Engineer: The target is a bacterial hydrolase: MRIAIDFDGTIVEHRYPRIGKEIPFAIATLKQLQTERHLLVLWTVREGKLLDEAVDFCRKRGLEFYAVNANHPEEEVRNDMTSPCRKVVADLYIDDLNVGKLPDWGAIYEMIHNRWSYERYLNEIHGFEKQKKISIWKRIFR

The starting design is a 63-residue minibinder: SSSRSRRQAAQFLKFLLRELISYAKGEDRREFESLLRRVDGFSEEQTREVIRMANKYARENNQ

Co-folded model of the target and the binder:
């Protein structure tokens, strides 16, 4: 699957132009999705040095994108010149500015890995949020 | 295949547990360390449940 991912508010807390704290498990999940053969494209409003900083933040944590603000690497070079930015085309878009809220990264992983709709995911976790830590532990080790 | 899918999810869970261990304390840390040692023996359902537990813990203990 080709997946387009925003940066500020999605991988890190939104502190633009600074880089906020990583949202729990964001990098871990994206790295795992790459090992599962998904193509990850970074699609962000960041440009120039601010974009370089975001890319470096991810690279230092072991995450390199297939393309950045482009559909593929060769398009990156062209877009950096004078070509108008076209829509990044993907099968899935992960962005905190969707019409809902951003699910936690474990939920995102489960939905992508299992090919579940959000409705299916919500049905699977029905009642889980009400359980105390000890109750969950007892379920796992029964 | 279901075998590959199970191994992928287990790999992810190990990564999450190692991250939790890096900042969890006391009994929570010991529980995560115990889970980490047992991941390869989990069913797919157990793996999903522990992934959900890890995410709930991270949300509730957000640093």
């Amino acid at each position: 699957m080709r997946i387009a991912i925003d940066f500020d508010g999605t991988i890190v807390e939104h502190r633009y132009p600074r880089i906020g704290k990583e949202i729990p498990f964001a990098i871990a999940t994206l790295k795992q999705l790459q090992t599962e053969r998904h193509l990850l494209v970074l699609w962000t409003v960041r440009e120039g040095k601010l974009l370089d900083e975001a890319v470096d933040f991810c690279r230092k944590r072991g995450l390199e994108f297939y393309a950045v603000n482009a559909n593929h690497p060769e398009e990156e070079v062209r877009n950096d010149m004078t070509s108008p930015c076209r829509k990044v085309v993907a099968d899935l878009y992960i962005d905190d500015l969707n019409v809902g809220k951003l699910p936690d990264w474990g939920a995102i992983y489960e939905m992508i890995h299992n090919r579940w709709s959000y409705e299916r995911y919500l049905n699977e976790i029905h009642g889980f949020e009400k359980q105390k830590k000890i109750s969950i532990w007892k379920r796992i080790f029964r | 295949s279901s075998s590959r899918s199970r191994r992928q999810a287990a790999q992810f869970l190990k990564f999450l547990l190692r991250e939790l261990i890096s900042y969890a304390k006391g009994e929570d840390r010991r529980e995560f360390e115990s889970l980490l040692r047992r991941v390869d023996g989990f069913s797919e359902e157990q793996t999903r449940e522990v992934i959900r537990m890890a995410n709930k813990y991270a949300r509730e203990n957000n640093q």

How does it sit?

Analyst: Its first helix lies along target Phe25, Thr29 and Gln32, its second meets target Trp137 and Phe141, and its third runs from target Ile140 past Phe128 to Asp104. However plausible, all structures and binding effects here are computed, not measured.

Engineer: With that as the reference, take p.Phe12Asn and p.Gln63His. Binder Phe12, in the first helix, rests against target Thr29, Gln32 and Tyr109, while terminal Gln63 makes a backbone hydrogen bond with target Lys21.

Analyst: Predicted affinity decreases sharply, and no reliable pose emerges. Losing the aromatic ring may be responsible, but the two substitutions aren't separated.

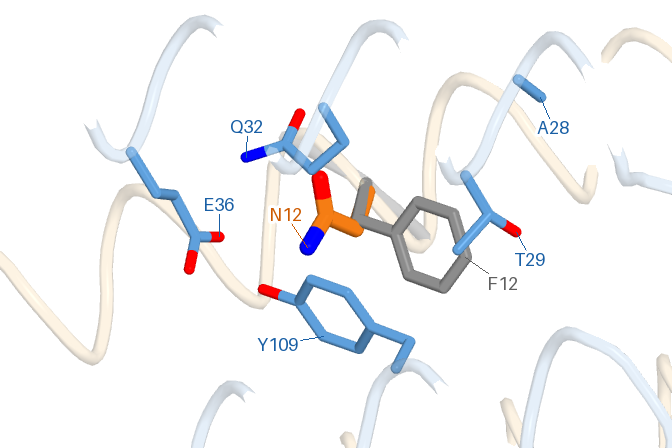
Binder p.Phe12Asn is overlaid on the reference pose, with the old side chain gray, the new one orange, and target residues including Thr29, Gln32 and Tyr109 blue. These views use one predicted model apiece and draw its polar contacts as dashes; a bond that most other predictions lack is treated as absent in the text.

Engineer: What about p.Phe12Arg with p.Asn55Thr? In the third helix, Asn55 touches target Phe25, Asp104 and Gly106, hydrogen-bonding to that glycine's backbone.

Analyst: This design is predicted to bind far more weakly. Its placement is uncertain, and either substitution could contribute.

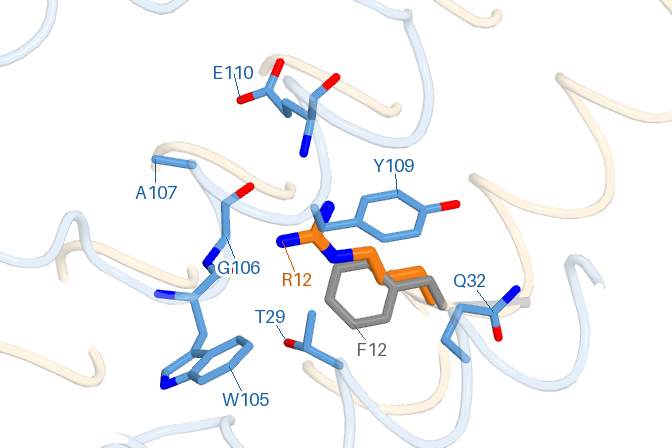
Binder p.Phe12Arg is overlaid on the reference pose near target Thr29, Gln32 and Tyr109.

Engineer: And p.Leu20Tyr? That first-helix leucine leans on target Phe25.

Analyst: Much weaker binding is predicted, with no dependable pose. Tyrosine may be too bulky for the space beside the target's ring.

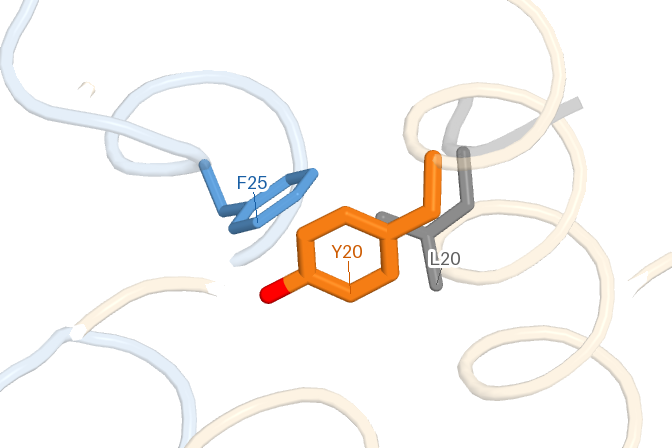
Binder p.Leu20Tyr is shown beside target Phe25.

Engineer: Suppose p.Phe12Gln alone replaces the ring lying against target Tyr109.

Analyst: Predicted affinity decreases steeply, and the binder cannot be placed reliably. This isolates position 12, suggesting that a flexible polar amide cannot replace a broad, flat packing surface.

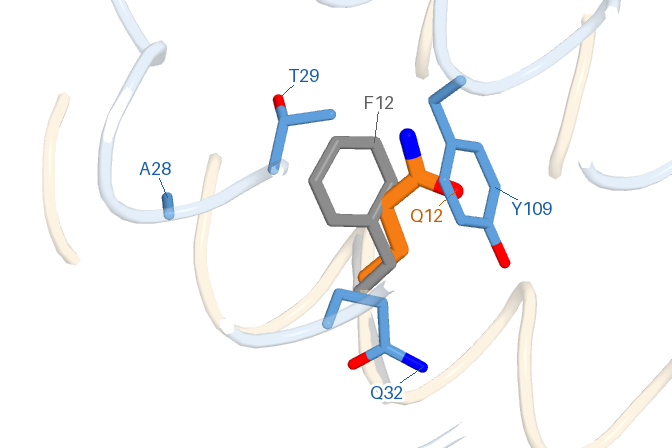
Binder p.Phe12Gln is overlaid on the reference pose near target Thr29, Gln32 and Tyr109.

Engineer: How does p.Asn55Ile fare, replacing the amide bonded to target Gly106?

Analyst: It is predicted to bind more weakly. Isoleucine touches the same three target residues, but its hydrocarbon side chain cannot make that hydrogen bond, a likely cause. Elsewhere, binder Gln11 loses its hydrogen bond to target Gln32.

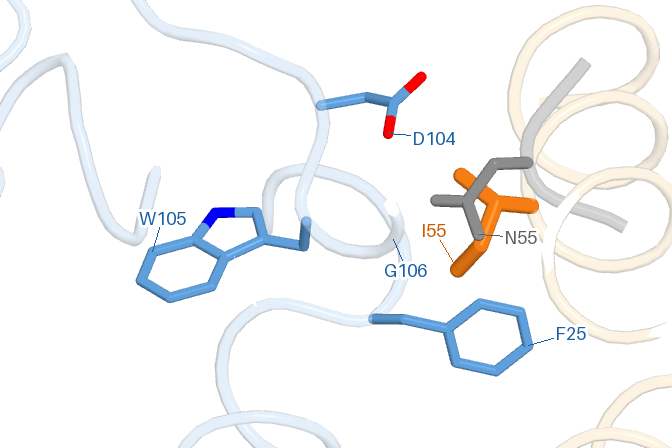
Binder p.Asn55Ile is shown with target Phe25, Asp104 and Gly106.

Engineer: Consider p.Phe15Trp with p.Ala54Arg. First-helix Phe15 has no consistent target contact, and third-helix Ala54 touches target Phe25.

Analyst: Predicted affinity decreases greatly, without a trustworthy pose. Both side chains grow, so crowding is plausible, though neither can be singled out.

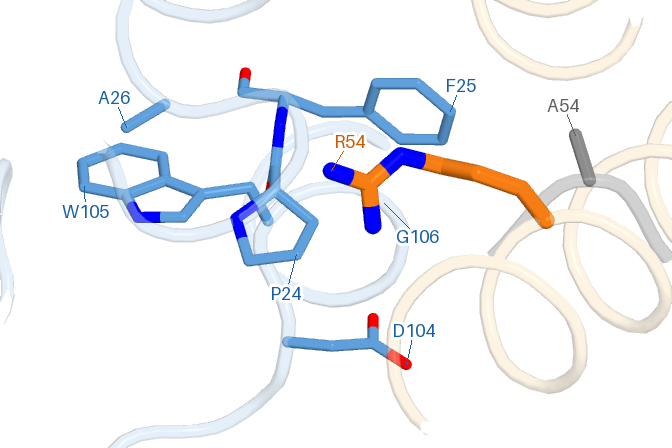
Binder p.Ala54Arg is overlaid on the reference pose near target Phe25 and Asp104.

Engineer: What of p.Leu35Pro with p.Gln63Ile? Second-helix Leu35 nestles against target Trp137 and Phe141, and binder Gln63 meets target Lys21.

Analyst: The pair is predicted to bind far more weakly, and its position is unresolved. Proline lacks a backbone amide hydrogen and could disrupt the helix, but its effect isn't isolated.

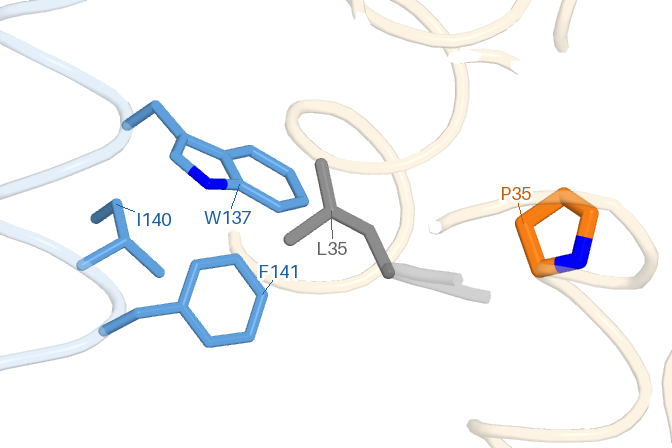
Binder p.Leu35Pro is overlaid on the reference pose near target Trp137, Ile140 and Phe141.

Engineer: And p.Gln11Asn with p.Phe12Gly? Both original residues touch target Gln32, and the glutamine hydrogen-bonds to it.

Analyst: A large decrease in affinity is predicted, with no settled pose. Glycine removes the ring and tends to loosen helices, while asparagine shortens the amide's reach. Either could matter.

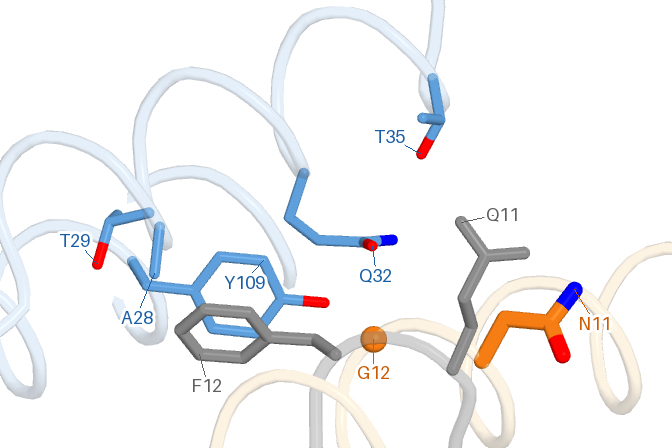
Binder p.Gln11Asn and p.Phe12Gly are shown with target Thr29, Gln32, Thr35 and Tyr109.

Engineer: How about p.Phe12Tyr, at the contact with target Thr29, Gln32 and Tyr109?

Analyst: It is predicted to bind more tightly and becomes the reference. Tyrosine keeps all three contacts and adds a hydrogen bond to target Thr29. The ring probably preserves the fit while the hydroxyl finds a polar partner, although contacts also shift elsewhere.

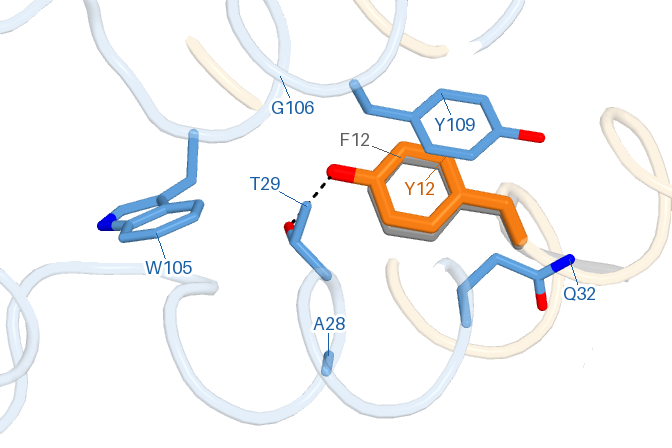
Binder p.Phe12Tyr is shown with target Thr29, Gln32 and Tyr109.

Engineer: From there, what does p.Tyr12Arg do in place of that ring and its bond to target Thr29?

Analyst: Predicted affinity decreases sharply, leaving no credible pose. Arginine can donate hydrogen bonds, but its charged, flexible chain apparently suits this patch poorly.

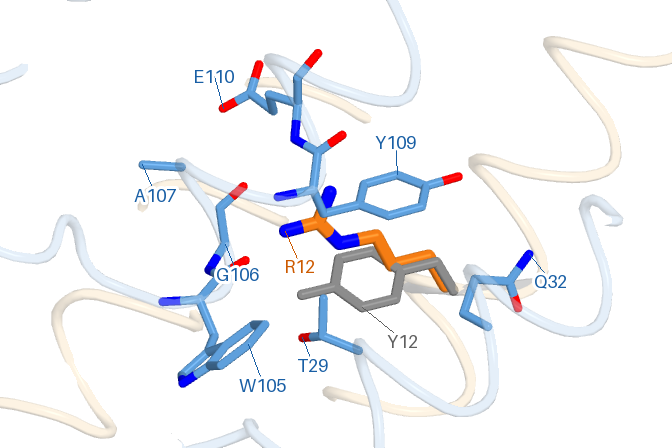
Binder p.Tyr12Arg is overlaid on the reference pose near target Thr29, Gln32 and Tyr109.

Engineer: Take p.Glu49Lys. In this reference, the third-helix glutamate touches target Ile140.

Analyst: Predicted affinity is essentially unchanged, so the reference stays. Lysine only grazes target Phe128, and binder Lys56 gains a salt bridge to target Glu129. The charge at position 49 seems to matter little.

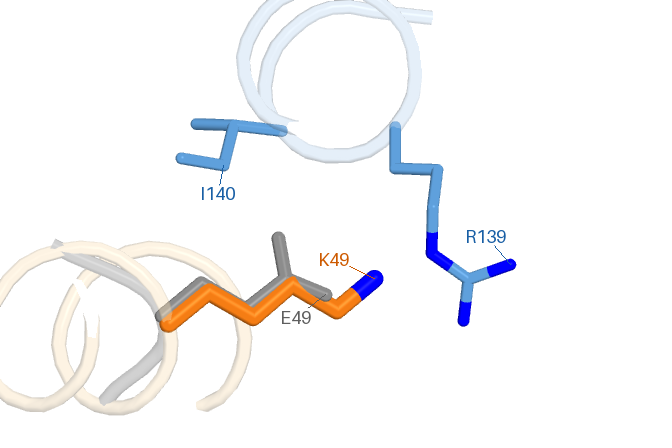
Binder p.Glu49Lys is shown with target Arg139 and Ile140.

Engineer: What about p.Tyr12Lys with p.Lys56Arg? The tyrosine bonds to target Thr29, and third-helix Lys56 lies against target Phe128.

Analyst: Binding is predicted to be much weaker, and the pose is unreliable. Ring loss would fit the earlier designs, though the arginine could also contribute.

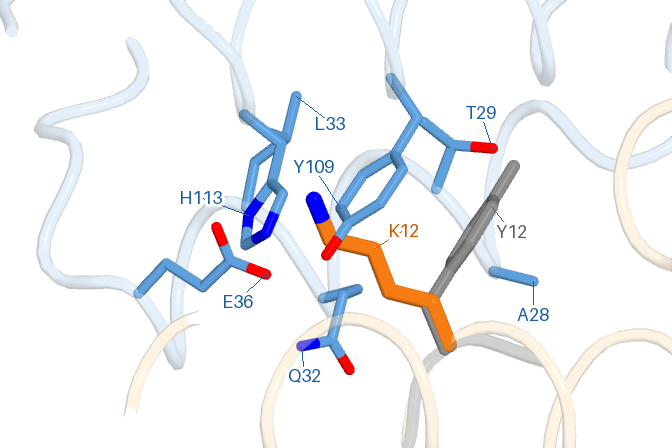
Binder p.Tyr12Lys is overlaid on the reference pose near target Thr29, Gln32 and Tyr109.

Engineer: And p.Leu16Val with p.Leu20Val? Both first-helix leucines contact target Phe25.

Analyst: Predicted affinity holds about level, and neither is kept. Both valines still reach that ring, and binder Glu19 gains a hydrogen bond to its backbone. Smaller aliphatic residues seem tolerated, consistent with tyrosine crowding position 20.

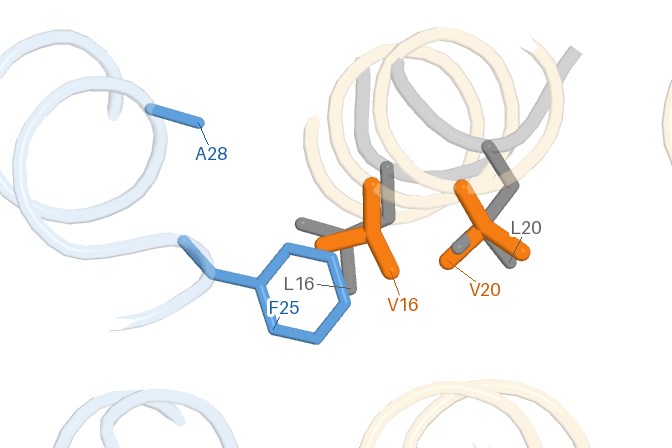
Binder p.Leu16Val and p.Leu20Val are shown with target Phe25 and Ala28.

Engineer: Consider p.Arg52Tyr with p.Asn55Gln. Third-helix Arg52 touches target Ile125 and Phe128 and forms a salt bridge with target Glu110. Binder Asn55 still bonds to target Gly106.

Analyst: Predicted affinity increases, making this the reference. Binder Tyr52 gives up the salt bridge and lies against target Ile125, Phe128 and Glu129. Binder Gln55 retains the backbone hydrogen bond and the contacts with target Phe25 and Asp104. A ring may suit the largely hydrophobic patch at the first site, and a longer amide the second, but neither earns the credit alone.

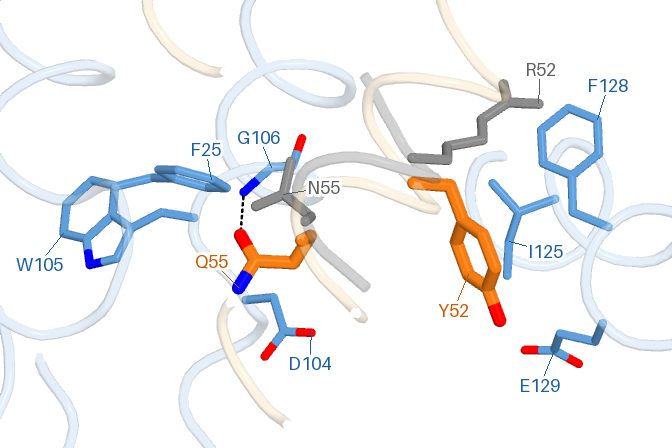
Binder p.Arg52Tyr and p.Asn55Gln are shown with target Phe25, Gly106, Ile125 and Phe128.

Engineer: How does p.Ile51Met compare? That third-helix isoleucine just brushes target Gly106 and Glu110.

Analyst: It is predicted to bind about as tightly and isn't retained. Methionine settles against target Tyr109 and Glu110, but the added contact brings no evident benefit.

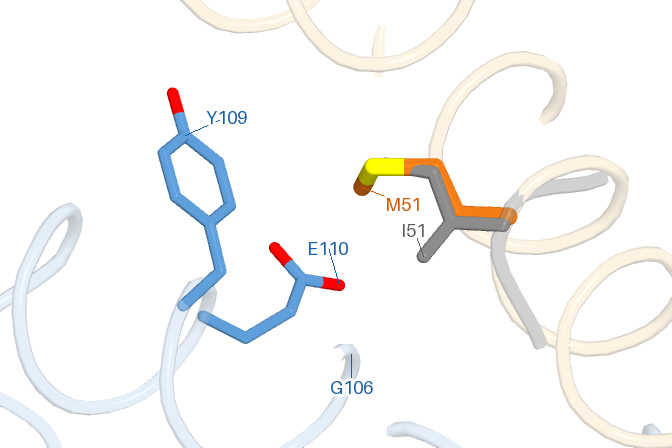
Binder p.Ile51Met is shown with target Gly106, Tyr109 and Glu110.

Engineer: What of p.Ala9Met with p.Glu49Lys? First-helix Ala9 scarcely reaches target Tyr109 and His113. Binder Glu49 now touches target Phe128 and forms a salt bridge with target Arg139.

Analyst: Predicted affinity hardly moves, so the reference stands. Methionine rests on target His113, while binder Ser5 loses its backbone hydrogen bond there. Lysine still touches target Phe128 but puts positive charge near target Arg139. The effects could be small or could cancel.

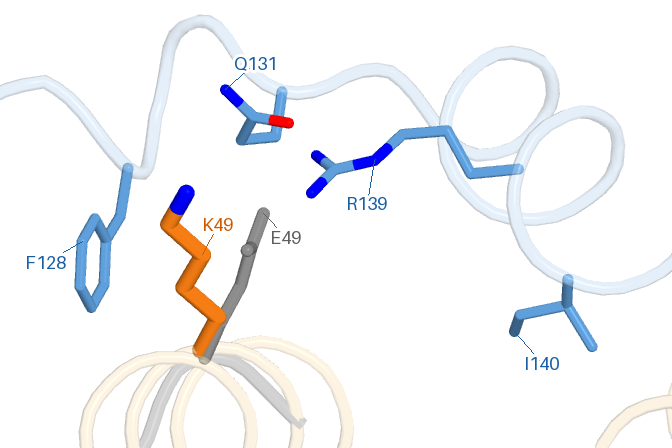
Binder p.Glu49Lys is shown with target Phe128 and Arg139.

Engineer: And p.Glu49Lys alone, at that salt bridge with target Arg139?

Analyst: Predicted binding is again about the same, and glutamate stays. Lysine keeps the contact with target Phe128 and sits near the like charge, so the methionine probably wasn't hiding a penalty. The contacts don't explain this tolerance.

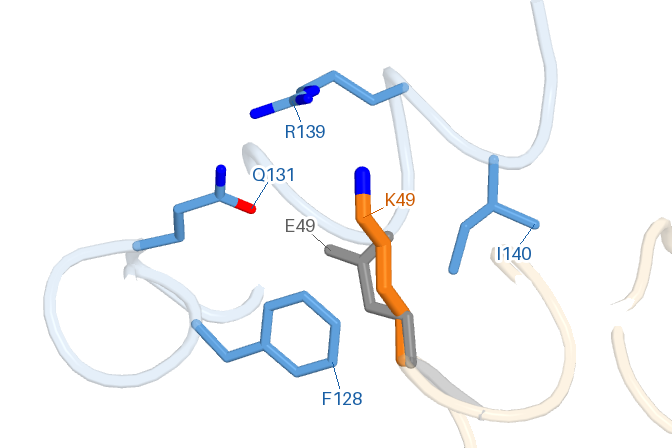
Binder p.Glu49Lys is shown with target Phe128, Gln131, Arg139 and Ile140.

Engineer: Which design is best overall?

Analyst: The one carrying p.Phe12Tyr, p.Arg52Tyr and p.Asn55Gln: SSSRSRRQAAQYLKFLLRELISYAKGEDRREFESLLRRVDGFSEEQTREVIYMAQKYARENNQ

It is predicted to bind far more tightly than the start, with a confidently modelled interface.

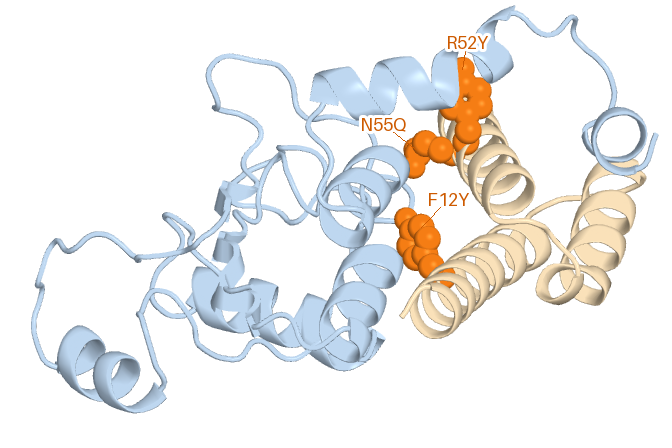
The whole complex shows the target in pale blue and the binder in pale orange, with side chains that differ from the start as orange spheres.

Engineer: So what does this target want?

Analyst: The predictions most clearly favor an aromatic ring at binder position 12, preferably tyrosine, which also bonds to target Thr29. They favor an amide at position 55 that reaches the backbone of target Gly106, with binder Gln55 and Tyr52 supported as a pair. Leucine or valine serves at positions 16 and 20 against target Phe25, while positions 9, 49 and 51 tolerate the substitutions tried.

They disfavor removing the ring at 12, tyrosine at 20 and isoleucine at 55. Proline at 35, where leucine meets target Trp137 and Phe141, and extra bulk at 15 or 54 are also suspect, though only on evidence from paired substitutions.